Interviewer: How can an antibody grip a surface that mixes lysines and carboxylates with a small greasy patch? The target is a bacterial XRE family transcriptional regulator.

Target sequence: MATFGEFLRSERDKKGLNQSDFGQEVGVIMTDLSKIENGRKKFPYSNFQKLAVFLNKDIEKLKNLYVADILVEEAHKYNCSDSVFSVAESQSKYLRNKNVKQGELEL

Starting antibody Fv: VH: EVQLVESGGGLVQPGGSLRLSCAASGYTFSSYGINWVRQAPGKGLEWMGWIVTYSGFTIYADSVKGRFTFSLDTSKSTAYLQMNSLRAEDTAVYYCARLSNKEGLAYWGQGTLVTVSS VL: DIQMTQSPSSLSASVGDRVTITCKASQNIYNDLAWYQQKPGKAPKALIYSASNLVSGVPYRFSGSGSGTDFTLTISSLQPEDFATYYCQQDDSDPWTFGQGTKVEIK

Predicted complex (target, then binder):
Amino acid sequence: MATFGEFLRSERDKKGLNQSDFGQEVGVIMTDLSKIENGRKKFPYSNFQKLAVFLNKDIEKLKNLYVADILVEEAHKYNCSDSVFSVAESQSKYLRNKNVKQGELEL
Amino acid sequence: EVQLVESGGGLVQPGGSLRLSCAASGYTFSSYGINWVRQAPGKGLEWMGWIVTYSGFTIYADSVKGRFTFSLDTSKSTAYLQMNSLRAEDTAVYYCARLSNKEGLAYWGQGTLVTVSS
Amino acid sequence: DIQMTQSPSSLSASVGDRVTITCKASQNIYNDLAWYQQKPGKAPKALIYSASNLVSGVPYRFSGSGSGTDFTLTISSLQPEDFATYYCQQDDSDPWTFGQGTKVEIK
Repeated sequence: MATFGEFLRSERDKKGLNQSDFGQEVGVIMTDLSKIENGRKKFPYSNFQKLAVFLNKDIEKLKNLYVADILVEEAHKYNCSDSVFSVAESQSKYLRNKNVKQGELEL
Repeated sequence: EVQLVESGGGLVQPGGSLRLSCAASGYTFSSYGINWVRQAPGKGLEWMGWIVTYSGFTIYADSVKGRFTFSLDTSKSTAYLQMNSLRAEDTAVYYCARLSNKEGLAYWGQGTLVTVSS
Repeated sequence: DIQMTQSPSSLSASVGDRVTITCKASQNIYNDLAWYQQKPGKAPKALIYSASNLVSGVPYRFSGSGSGTDFTLTISSLQPEDFATYYCQQDDSDPWTFGQGTKVEIK
């Protein structure tokens, strides 16, 4: 599985573009793109719509890959086992169901 | 509501030219690229390429590279397909299509028929 | 280019039957696989995205499975409105490619 930076590098390579030309299309200067591809800087979320259009990818698919890097960094920072992601999935489902039922009662 | 409407199809002789339009409405045009897909009568779907609507960057399938050109008029929220040196095998219904946020090519026009015949 | 091969090319089935359509990619496309339904004279309609996720508004009798190179679309109990042609499509790499289609006809 690739990190978000590795994914961007792969997509850039598939299009035959150098970092300067790719960065120009997605609104990131070459030196920042180099850091982003190597995991030293986060891709600017404000440019995500341009990225999705330029890569011809569903924006939600890109968001999930981007946020996965962030989640893994947090889990590793606290030395969590990978089971933390199963707990997170269960909590997410619980909160979505709780909010829906609460909204229905308020109607 | 998101709508894509193709127009400009018709009968054209081999070697001729034709320009198709894809008029988009119901969303911010620059936020989603336009994919072109064609379907020959009784045949399957063929992706022809796409255009980045905020910059005009293009990717073409090999089958149309050099003969077909994608372009935009952003003031009209419209994408164009210029077809030159048309051949009989270019006879097809031509669609424009746009990605949704997560569900693939969810928005398609109804298509416009191009017939290349003597 | 990534070749997408569907099986079968056509099939005849009765209302209530379980229908299975397979799609094979010539190389690994991970889960970058969509399924579309097309009725005569109409544009394709998205059914499944990312191999296994149901598009909003599509009936639950449709399901997708698989990853890598081998993918399956299943209709658990065929309905009269399901007689159509079905296409798989990869969106992993340019050029995007479709399978040749599977026509599902009434028996």

Designer: It has to accommodate helical Val53 and Phe54, a polar loop from Asn56 to Asp58, and the surrounding charges. Binder residues carry VH or VL, all others belong to the target, and numbering is sequential along each chain. Every structure and binding effect here is a model prediction, not an experimental finding.

Interviewer: The first round takes VH leucine 99 to tyrosine and VH glycine 104 to aspartate. What do the originals touch?

Designer: VH Leu99 rests against Asn56, Lys57 and Asp58, and the VH Gly104 backbone hydrogen-bonds to Asp58. Predicted affinity is far lower, with no reliable pose. Crowding or repulsion from Asp58 could be responsible.

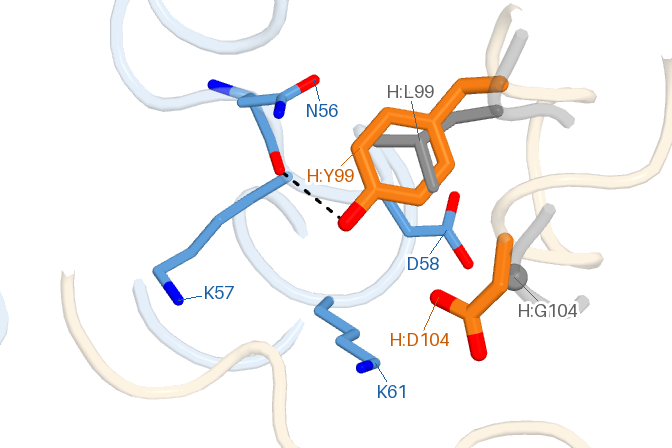
VH leucine 99 to tyrosine and glycine 104 to aspartate near Asn56, Lys57, Asp58 and Lys61, with old side chains gray, new ones orange and target residues blue. The close-ups each come from a single predicted structure, whose polar contacts are dashed; only those that persist from model to model count as bonds in the text.

Interviewer: What about VH serine 31 to aspartate with VH glutamate 103 to asparagine?

Designer: VH Ser31 contacts Gln49, hydrogen-bonding through its backbone, while VH Glu103 only grazes Asp58. The pair scores level with the baseline, still the starting design. Both replacements keep those contacts, though VH Trp50 loses touch with Leu55.

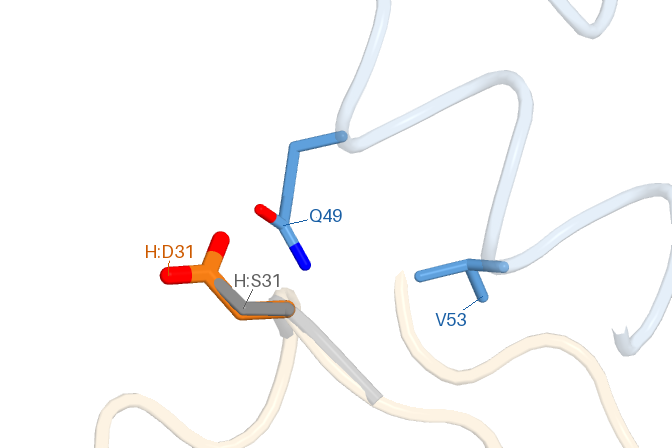
VH serine 31 to aspartate, with Gln49 and Val53.

Interviewer: And VH glycine 104 to tyrosine, at that backbone bond to Asp58?

Designer: This is expected to hurt badly. The model cannot place the antibody confidently, which suggests that such a close backbone approach leaves no room for a ring.

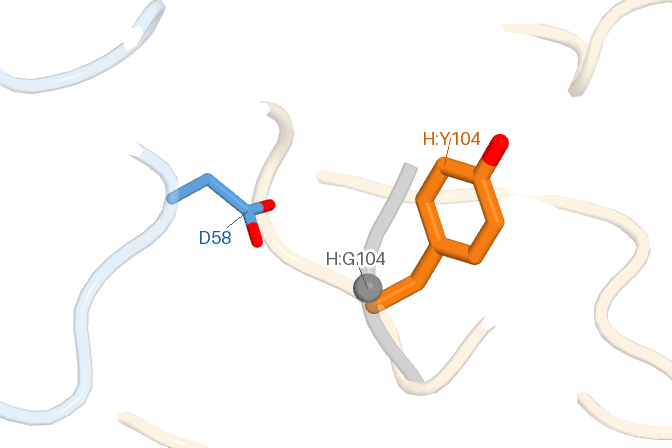
VH glycine 104 to tyrosine, laid onto the baseline pose beside Asp58.

Interviewer: How does VH valine 52 to tyrosine fare with VH asparagine 101 to glutamate?

Designer: VH Val52 covers Val53 and Phe54. VH Asn101 leans on Ile59 and bonds backbone to backbone with Ile59 and Glu60. The variant is a poorer predicted binder. The tyrosine keeps valine's partners, but the glutamate retains only the Ile59 bond. VH Phe57 gains Lys15, while VH Ser31 and VH Trp50 lose packing. Added bulk or acid near Glu60 may be the cause.

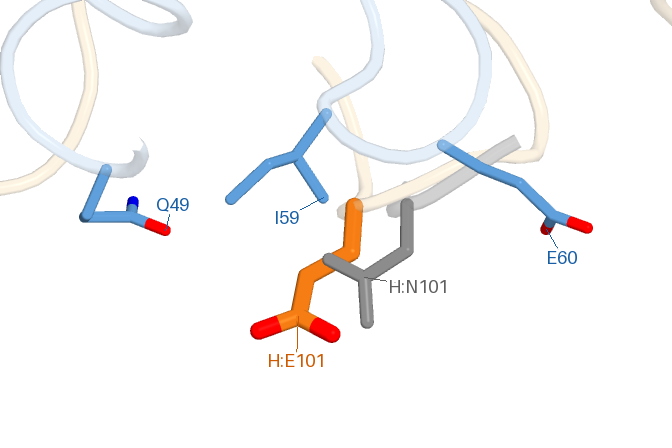
VH asparagine 101 to glutamate, with Gln49, Ile59 and Glu60.

Interviewer: What does VH serine 31 to aspartate do alone, against Gln49?

Designer: Predicted affinity is essentially unchanged. Packing and the hydrogen bond persist, presumably because a backbone bond asks little of the side chain.

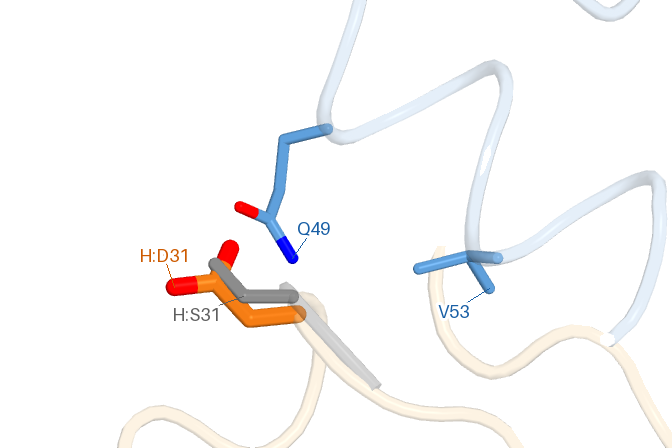
VH serine 31 to aspartate beside Gln49 and Val53.

Interviewer: Take VH glycine 33 to asparagine with VH asparagine 35 to aspartate.

Designer: VH Gly33 brushes Val53, and VH Asn35 hydrogen-bonds to Asn56. The variant scores far below the baseline and has no dependable pose. One substitution may crowd Val53, and the other swaps an amide's hydrogen-bond donor for a charge; their effects cannot be separated.

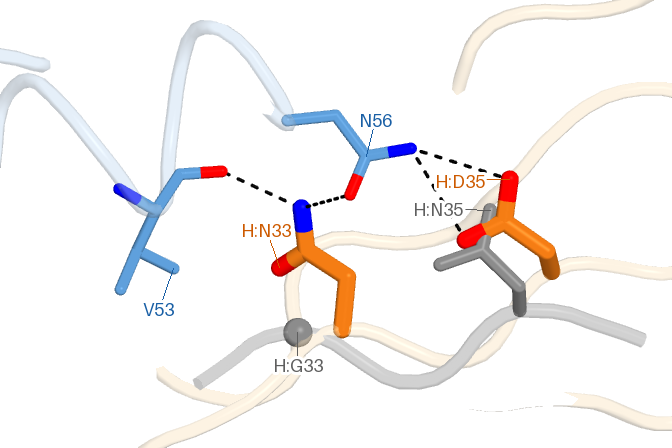
VH glycine 33 to asparagine and asparagine 35 to aspartate, with Val53 and Asn56.

Interviewer: What happens with VL serine 50 to glutamate?

Designer: The serine hardly reaches Lys61. Predicted binding stays about the same. Glutamate lies against Lys61 without forming a salt bridge, and VH Tyr54 loses its packing on Glu25. Merely bringing opposite charges together seems insufficient.

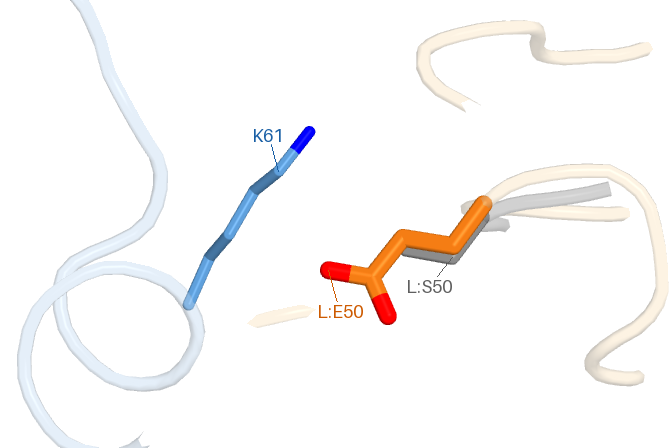
VL serine 50 to glutamate beside Lys61.

Interviewer: And VH glycine 33 to glutamate with VH serine 55 to arginine?

Designer: The glycine sits at the edge of Val53, and the serine hydrogen-bonds to Glu25. By the model, this variant is much less likely to bind, and its placement is uncertain. Arginine could in principle pair with Glu25, but either new side chain may be too long.

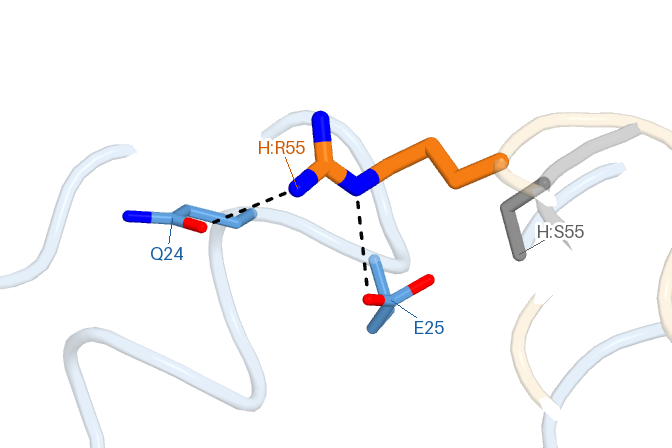
VH serine 55 to arginine, with Gln24 and Glu25.

Interviewer: Consider VH serine 55 to proline with VH asparagine 101 to phenylalanine.

Designer: These positions bond to Glu25 and to the Ile59–Glu60 backbone, respectively. The pair scores far below the baseline, leaving no trustworthy pose. Proline removes the hydroxyl and constrains the loop, while phenylalanine may obstruct the backbone pairing. Either could be enough.

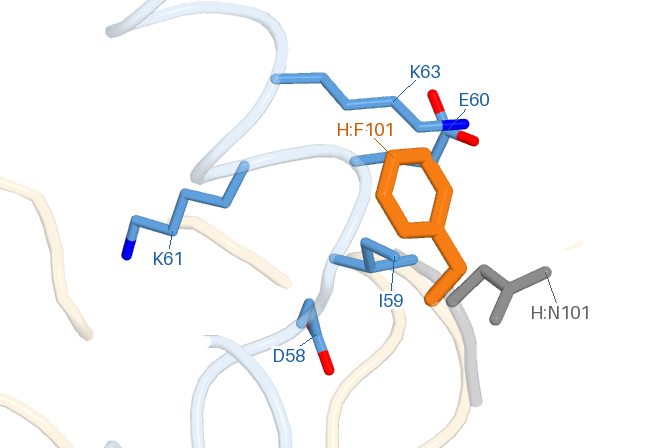
VH asparagine 101 to phenylalanine, laid onto the baseline pose near Asp58, Ile59, Glu60, Lys61 and Lys63.

Interviewer: What about VH asparagine 35 to threonine, at the hydrogen bond to Asn56?

Designer: Predicted affinity is lower, and the pose becomes uncertain. Threonine is polar too, but probably lacks the reach and geometry of the amide.

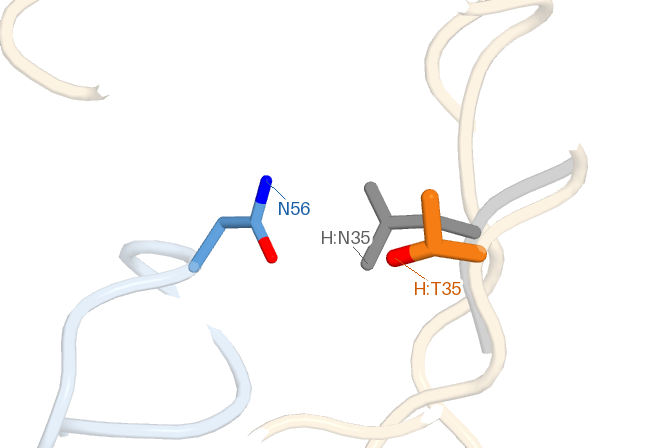
VH asparagine 35 to threonine beside Asn56.

Interviewer: And VH serine 31 to lysine, facing Gln49?

Designer: It is expected neither to help nor to hurt. The Gln49 contacts survive, as with aspartate, so charge appears to matter little here.

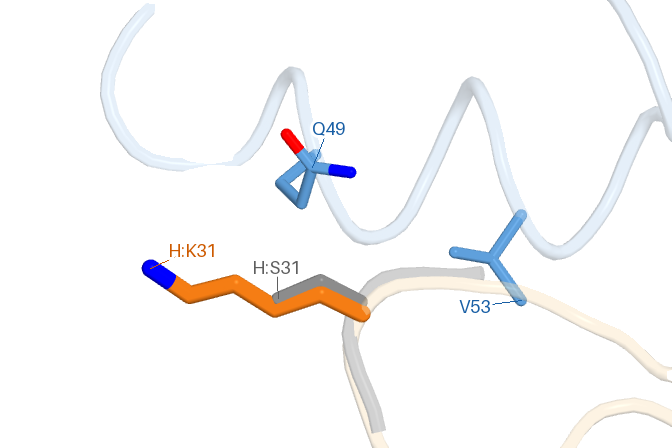
VH serine 31 to lysine, with Gln49 and Val53.

Interviewer: How about VH asparagine 101 to glycine?

Designer: That trims away a side chain at the position that packs on Ile59 and pairs with the Ile59–Glu60 backbone. It scores above the baseline and replaces it. The packing goes, but the pairing remains, and the backbones of VH Gly101 and VH Lys102 now bond to Asp58. Glycine plausibly lets the loop settle around the carboxylate, consistent with the poorer predictions for the pairs containing larger residues here.

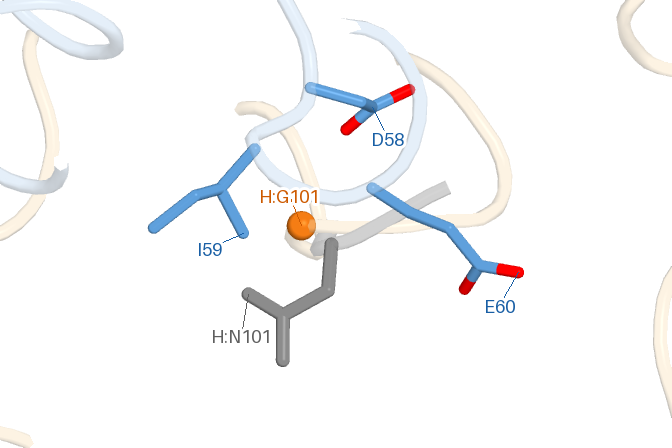
VH asparagine 101 to glycine, with Asp58, Ile59 and Glu60.

Interviewer: What does VL aspartate 32 to tryptophan do?

Designer: The aspartate forms a salt bridge with Lys61. The variant is a comparable predicted binder, so the baseline stays. Tryptophan spreads over Met1, Phe7, Lys57, Lys61 and Leu65, and VL Ser93 bonds to Lys14. Those gains may be offset by the lost bridge and by VL Asp91 now lying near Asp58.

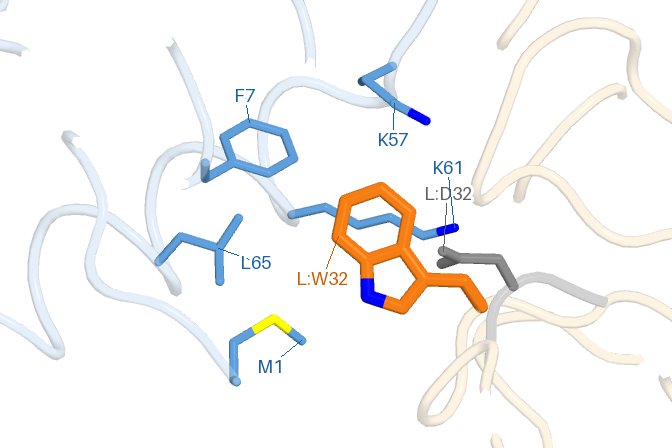
VL aspartate 32 to tryptophan among Met1, Phe7, Lys57, Lys61 and Leu65.

Interviewer: And VH tryptophan 50 to threonine with VL aspartate 91 to serine?

Designer: In this baseline, the tryptophan packs against Asn56 and the aspartate's backbone bonds to Lys57. Together the substitutions are expected to help, and both are kept. The same contacts remain, so they don't explain the gain. Less bulk or less acid near Asp58 might, but neither substitution is tested alone.

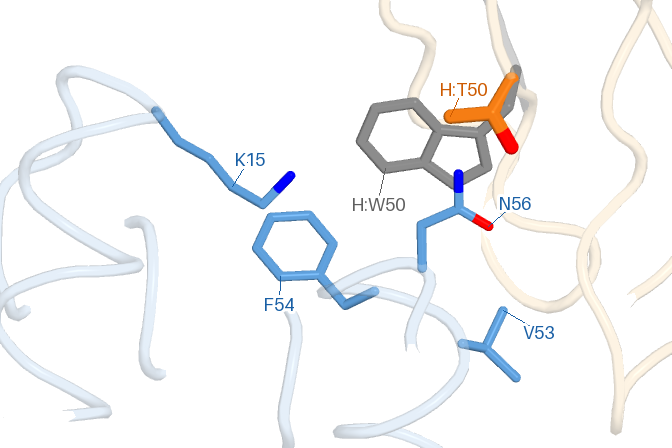
VH tryptophan 50 to threonine, with Lys15, Val53, Phe54 and Asn56.

Interviewer: What of VL aspartate 92 to glutamate with VL proline 95 to leucine?

Designer: The aspartate holds Lys14 through a salt bridge and a backbone bond; the proline has no lasting target contact. Predicted affinity is higher, and this becomes the baseline. Glutamate keeps both Lys14 interactions, and leucine makes no steady contact either. VL Glu92 and VL Asp94 now sit near the like-charged Glu11, so the contacts offer no clear explanation. A change in loop shape is possible.

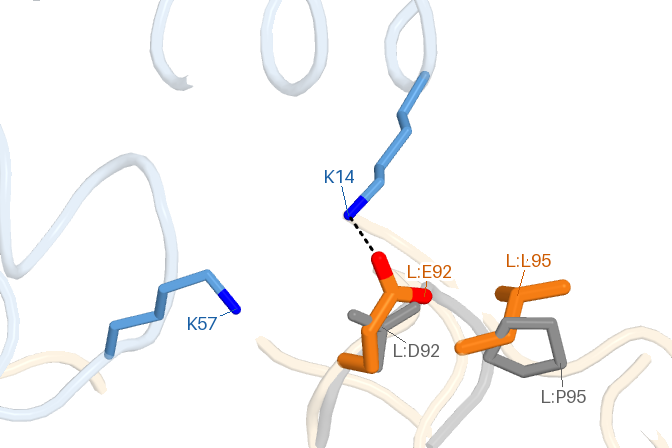
VL aspartate 92 to glutamate and proline 95 to leucine, with Lys14 and Lys57.

Interviewer: Where does that leave the design?

Designer: The best design carries VH Thr50 and Gly101 with VL Ser91, Glu92 and Leu95. It is a far better predicted binder than the start, with a confidently modelled interface.

Final sequence: VH: EVQLVESGGGLVQPGGSLRLSCAASGYTFSSYGINWVRQAPGKGLEWMGTIVTYSGFTIYADSVKGRFTFSLDTSKSTAYLQMNSLRAEDTAVYYCARLSGKEGLAYWGQGTLVTVSS VL: DIQMTQSPSSLSASVGDRVTITCKASQNIYNDLAWYQQKPGKAPKALIYSASNLVSGVPYRFSGSGSGTDFTLTISSLQPEDFATYYCQQSESDLWTFGQGTKVEIK

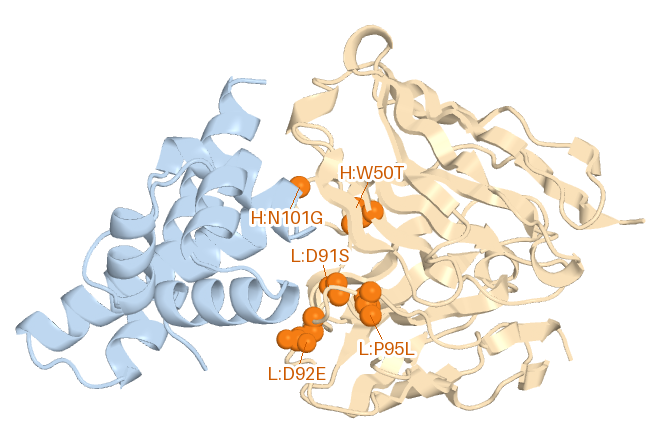
The final complex, with the target pale blue, the binder pale orange and side chains that differ from the start as orange spheres.

Interviewer: What does this target want from a binder?

Designer: The predictions favor a close backbone fit along Asp58 to Glu60, with glycine at VH 101 and 104, and the VH Asn35 amide meeting Asn56. The best design also keeps VH Leu99 against that loop, VH Val52, Tyr54 and Phe57 over the Val53–Phe54 patch, and the VH Ser55 hydroxyl on Glu25. Acids at VL 92, 94 and 32 pair with Lys14, Lys15 and Lys61, though tryptophan serves about as well at VL 32. Smaller, neutral residues at VH 50 and VL 91 are favored as a pair, and VH 31 tolerates either charge.

The predictions argue against bulk at VH 104 and against losing the amide at VH 35. Larger side chains at VH 33, 99 and 101 and replacements for VH Ser55 also look risky, though that evidence comes only from paired substitutions.